# Mutating a minibinder against methionyl-tRNA formyltransferase

The target was methionyl-tRNA formyltransferase from an unclassified Alistipes.

Target sequence: MNHEIDKGAILGQIKVPILDEDNVGTLYEKLMTVGTGLVLETVDRIAAGDITPTVQENADEATLHPAPKIFKEDCRIDWHREGRRIIDFIRGLSPYPAAWTGMFRDGSDEMQTAKIFAATFEEAVHGAPCGTVESDGRTFIRVACSDGWIVLGELQIAGKKRLAVRELLLGWRDVLQYRFE

Starting binder: DEEVEVERVPSFEQDGDSSISLEVFVVRVGDLRYKLELFAEIVEVEDGYEAVLSVRLLSVERN

All structures and changes in binding were predicted by computer, and none was measured experimentally.

## Strands 2 and 4

Step 1 combined D15L and F39S. Binder D15 had no steady target contact, while F39 rested against target I10. Predicted affinity rose, and this design became the parent. Neither new residue held a contact, but the binder shifted and its R56 gained a hydrogen bond to the backbone of target G8. The benefit may have come from this repositioning and could not be assigned to either mutation.

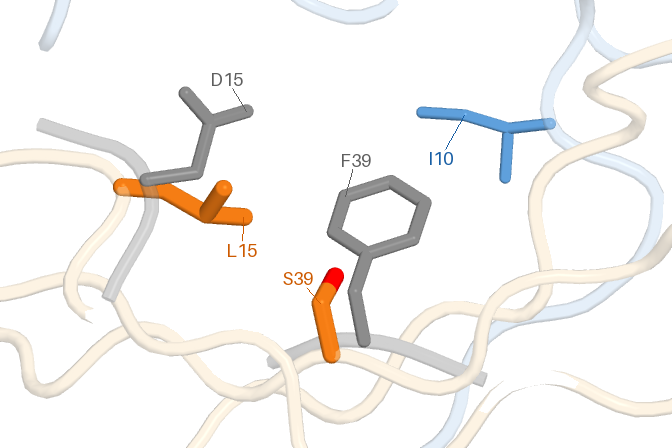
D15L and F39S with target I10, showing old side chains in gray, new ones in orange and the target residue in blue. In every panel, a dashed line is a polar contact in that particular model; the text goes by what most predictions agree on, which may be fewer bonds.

Step 2 introduced L38A and L58A. Binder L38 lay against target G35 and V39, and L58 had no steady partner. The pair was expected to reduce affinity sharply. The alanines only grazed target V39 and K7, respectively, and the binder moved. Glycine leaves a hollow on a helix surface, which leucine probably filled better than alanine could.

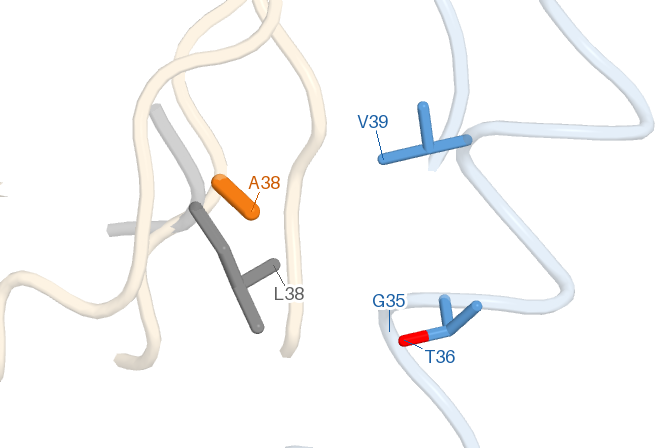
L38A beside target G35, T36 and V39.

## Strand 5 and its surroundings

In step 3, the mutations were R56N and L58F. Besides its hydrogen bond, binder R56 leaned on target G8 and I10; L58 made no lasting contact. Predicted affinity fell steeply. N56 merely brushed target G8, A9 and I10, and F58 hardly reached target K7. Asparagine may have been too short to cover this loop.

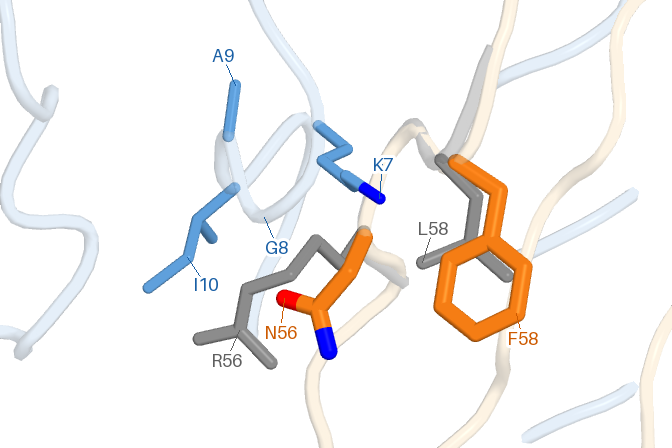
R56N and L58F along target K7, G8, A9 and I10.

Step 4 paired A51L with V60L. Binder A51 shared a backbone hydrogen bond with target V16 and touched target I18, whereas V60 had no steady contact. This variant was expected to be a much weaker binder. L51 kept both interactions and reached target L31, but the pose changed, separating binder R8, P10 and F12 from target T36, Y96 and F71, respectively. Extra bulk in a tight space may have tilted the sheet.

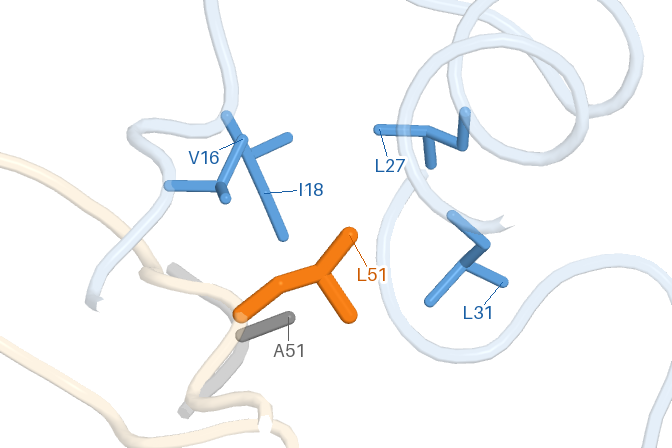
A51L among target V16, I18, L27 and L31.

Step 5 made R56T, replacing the arginine on target G8 and I10, and E61T, at a position without a steady partner. Together they were predicted to impair binding. T56 still touched target G8 but lost the hydrogen bond and the I10 contact. Threonine suits strands, yet it probably lacked the reach of arginine.

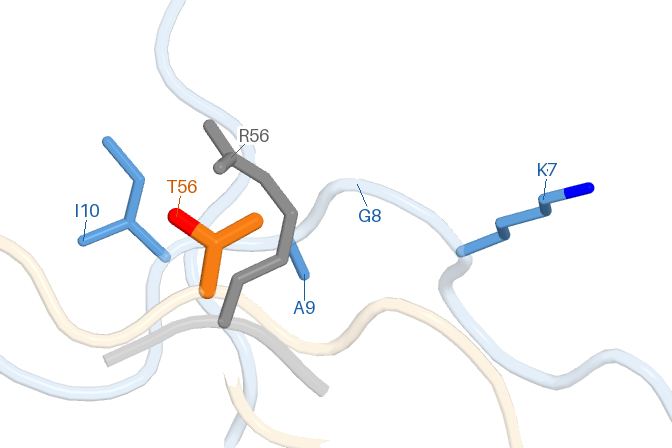
R56T next to target K7, G8, A9 and I10.

Step 6 tested S18L and V52W. Binder S18 skimmed target P68, and V52 sat against target Q13. A large drop in affinity was predicted. L18 met target I70, F71, C75 and P97, while W52 spread over target Q13, I14, K15 and A67. However, binder P10 and F12 lost target Y96, and F12 also lost F71. The larger side chains seemed to win their contacts by displacing existing ones.

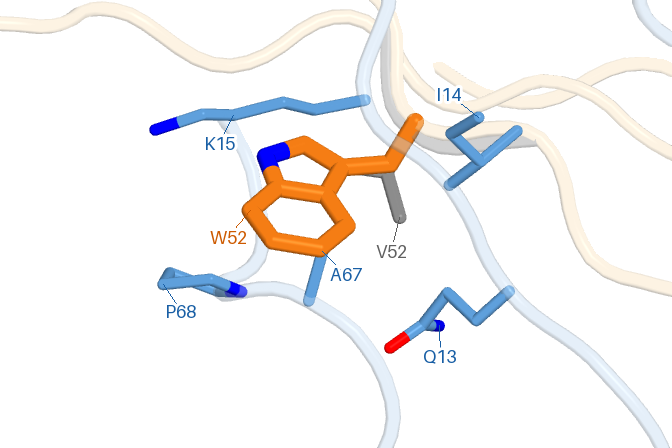
V52W with target Q13, I14, K15, A67 and P68.

Step 7 joined V45L, at a binder loop position with no steady contact, to R56Q, at the position covering target G8 and I10. The combination was predicted to be harmful. L45 found no partner. Q56 preserved the hydrogen bond to target G8 but lost I10, and the binder shifted. That bond alone therefore seemed insufficient, and the long aliphatic stem of arginine on I10 may have mattered more.

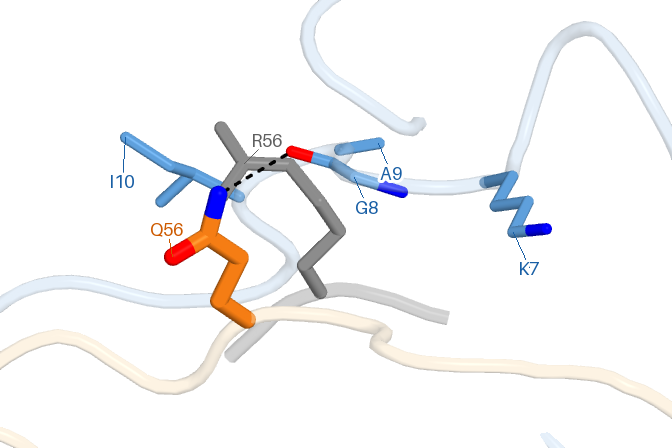
R56Q alongside target K7, G8, A9 and I10.

Step 8 brought in D17E and S54T. Binder D17 lightly touched target P68 and K69, and S54 formed a hydrogen bond with target Q13. Predicted affinity was essentially unchanged, so the parent stayed. E17 settled against target K69. T54 kept the Q13 bond and reached target I10, presumably through its extra methyl group. These conservative changes appeared to fit, without a net gain.

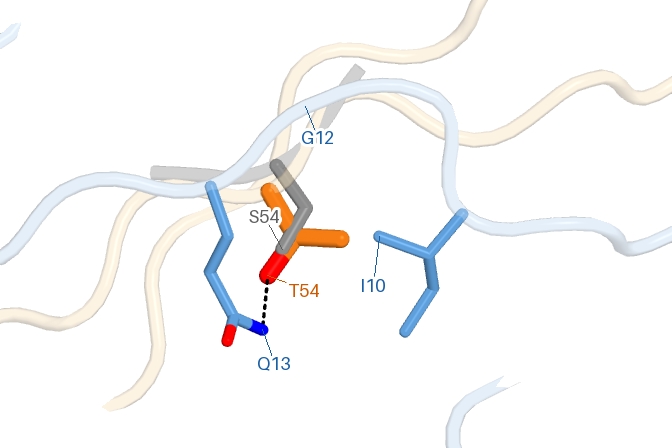
S54T near target I10, G12 and Q13.

## The face and edges of the sheet

Step 9 combined F12V and R56L. Binder F12 contacted target Y28, F71, Y96 and P97, with a backbone hydrogen bond to Y96, while R56 lay on target G8 and I10. The mutations were predicted to impair binding severely. V12 retained only Y28 and Y96, without the bond, and L56 made just glancing contact with its loop. Removing a ring from an aromatic patch was a plausible cost, though inseparable from the loss of arginine.

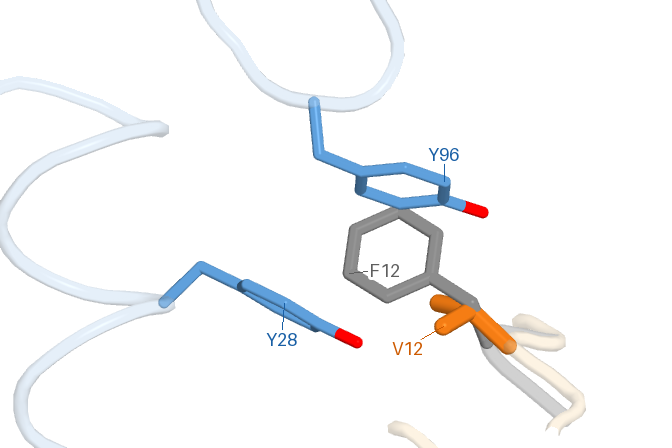
F12V facing target Y28 and Y96.

Step 10 introduced E50W and V55W. Binder E50 formed a salt bridge with target K15. V55 paired its backbone with target L11 and G12 and rested its side chain on target L38, V39 and T42. Predicted affinity fell. W50 touched target K15, V16 and P17 but gave up the salt bridge. W55 kept the backbone pairing and hydrogen bonded to target T42, yet binder P10 and F12 came away from target Y96. Either the lost charge or crowding against the helix could have been responsible.

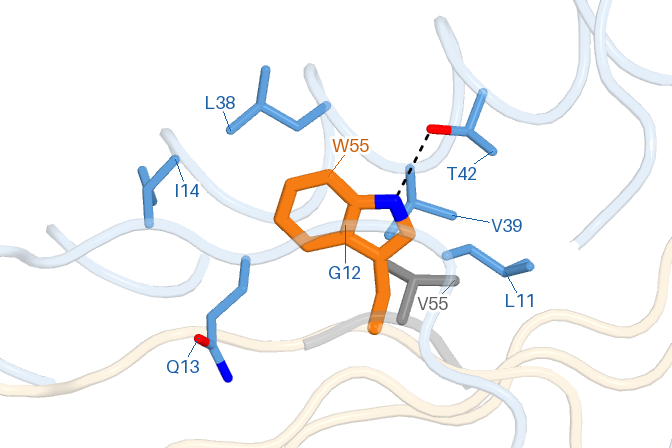
V55W amid target L11 to I14, L38, V39 and T42.

In step 11, S11I accompanied V29I. Binder S11 made a backbone hydrogen bond to target Y96, and V29 touched target A47. The result was expected to be a weaker binder. I29 added target I46, but I11 had no steady contact and the pose moved. A bulky, branched residue may have disfavored the loop shape that reached Y96.

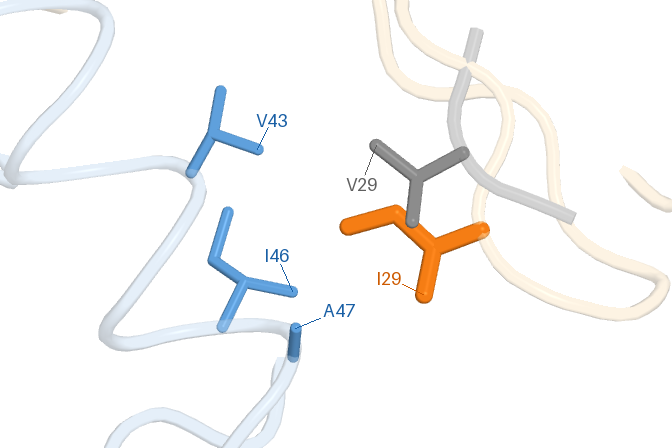
V29I by target V43, I46 and A47.

Step 12 made E44F and L53A. Binder E44 had no regular partner, while L53 nestled among target I14, V16, L31 and V34. This pair was expected to reduce affinity. F44 reached target D74 and F89 in a shifted pose, whereas A53 kept only its backbone bond to target I14. The new aromatic contacts probably could not offset an emptied hydrophobic pocket.

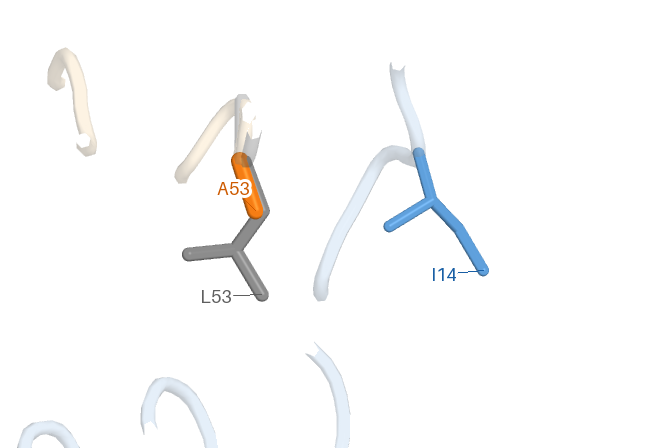
L53A opposite target I14.

Step 13 tested P10S with V55A. Binder P10 lay against target Y96, and V55 against target L38, V39 and T42. Predicted affinity dropped heavily. S10 lost Y96, and A55 kept its backbone bonds but touched only L38 on the helix. Lost nonpolar contact at either site could have explained this. Taken with step 10, it suggested that position 55 suited a medium-sized side chain.

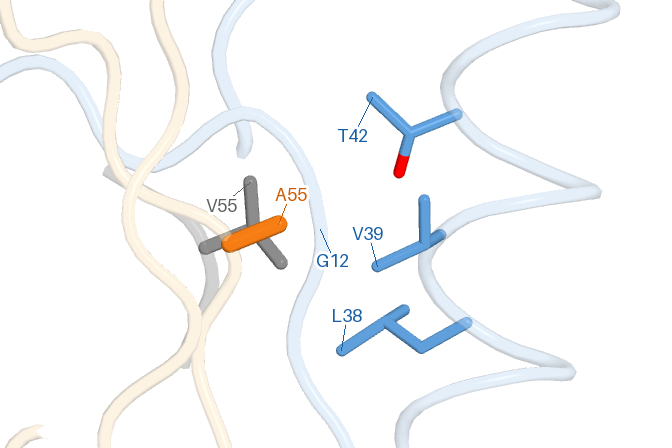
V55A with target G12, L38, V39 and T42.

Step 14 replaced two tyrosines through Y34S and Y49Q. Binder Y34 leaned on target I46, and Y49 met target I18 through both side-chain contact and a backbone hydrogen bond. The changes were predicted to be harmful. Q49 preserved both interactions, but S34 lost I46 and only grazed target P53. The missing ring at position 34 was the more visible candidate, although glutamine may also have covered I18 less well.

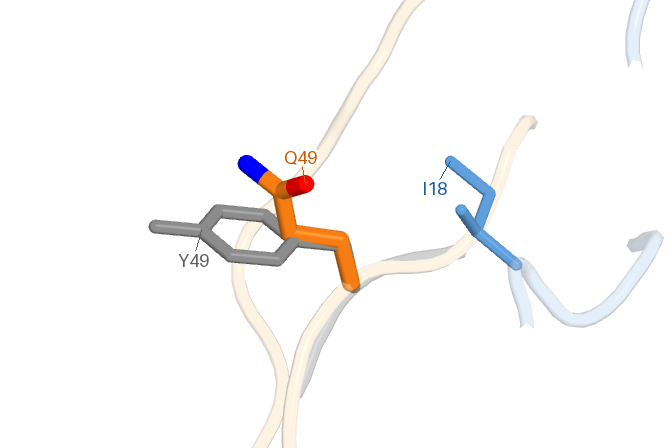
Y49Q beside target I18.

Step 15 paired P10V with E44P. Binder P10 touched target Y96, and E44 had no steady contact. The variant was expected to bind far more weakly. Neither new residue engaged the target, and binder F12 and I20 lost target F71. As in step 13, removing P10 may have loosened this edge of the sheet. Proline at position 44, lacking a backbone NH, could also have disturbed strand 4.

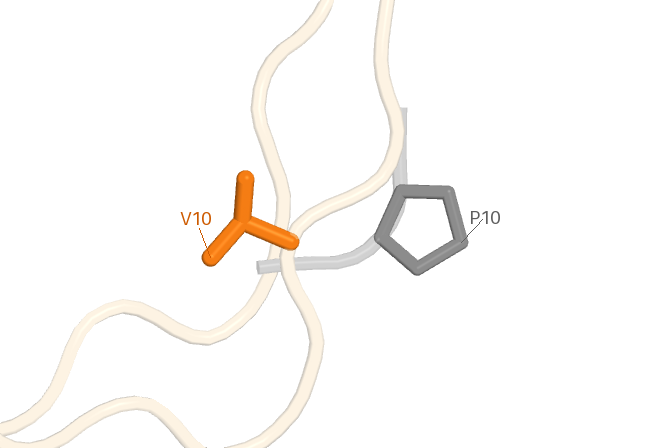
P10V, with no target residue close enough to be drawn.

Step 16 combined F25Y and S54T. Binder F25 sat on target V39, and S54 hydrogen bonded to target Q13. The pair was expected to enhance affinity and was carried forward. Y25 stayed on V39, and T54 again added target I10 while keeping its bond. Binder V6 and I42 gained target V43 and A67, respectively, and R56 lost its hydrogen bond but remained on target I10. Fuller coverage of I10 may have helped, but S54T had also appeared in the neutral step 8, and the contacts did not clearly explain the difference.

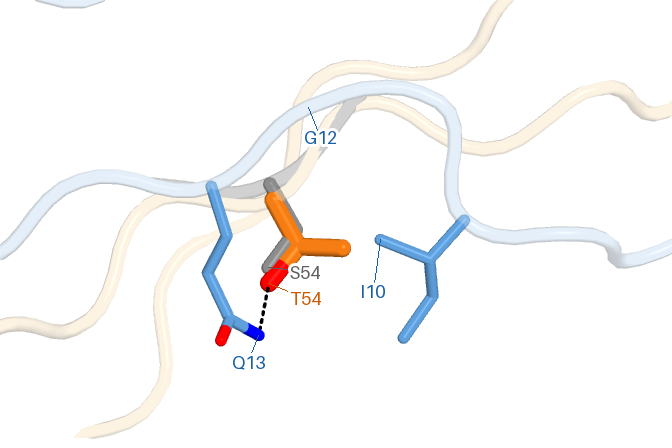
S54T shown with target I10, G12 and Q13.

## The whole interface

The best design came from step 16 and carried D15L, F25Y, F39S and S54T. It was predicted to bind far better than the starting design, with a confidently modelled interface.

Final binder: DEEVEVERVPSFEQLGDSSISLEVYVVRVGDLRYKLELSAEIVEVEDGYEAVLTVRLLSVERN

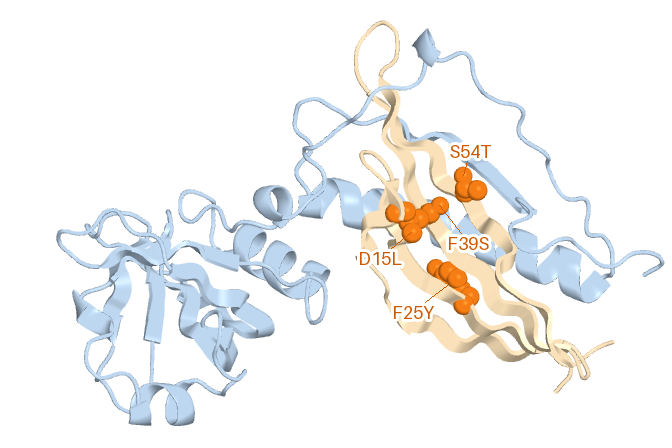
The final complex, with the target in pale blue, the binder in pale orange and the mutated side chains as orange spheres.

The predictions favored a binder strand whose residues 49, 51, 53, 55 and 57 formed backbone hydrogen bonds along target G8 to I18. Because mutations came in pairs, side-chain preferences remained inferences. Along that strand they pointed to a small residue at 51, leucine at 53, a small hydroxyl-bearing residue at 54, valine at 55 and a long arginine at 56 reaching target I10. Against the target helix, they favored leucine at binder position 38 and aromatic rings at 25 and 34. At the far edge, they favored keeping binder P10 and S11, with an aromatic F12 near target Y28 and P97.

The changes to avoid, by these predictions, were trimming those hydrophobic side chains, replacing binder R56, and adding bulk at binder positions 51, 52 or 55, where new local contacts came with losses elsewhere on the sheet.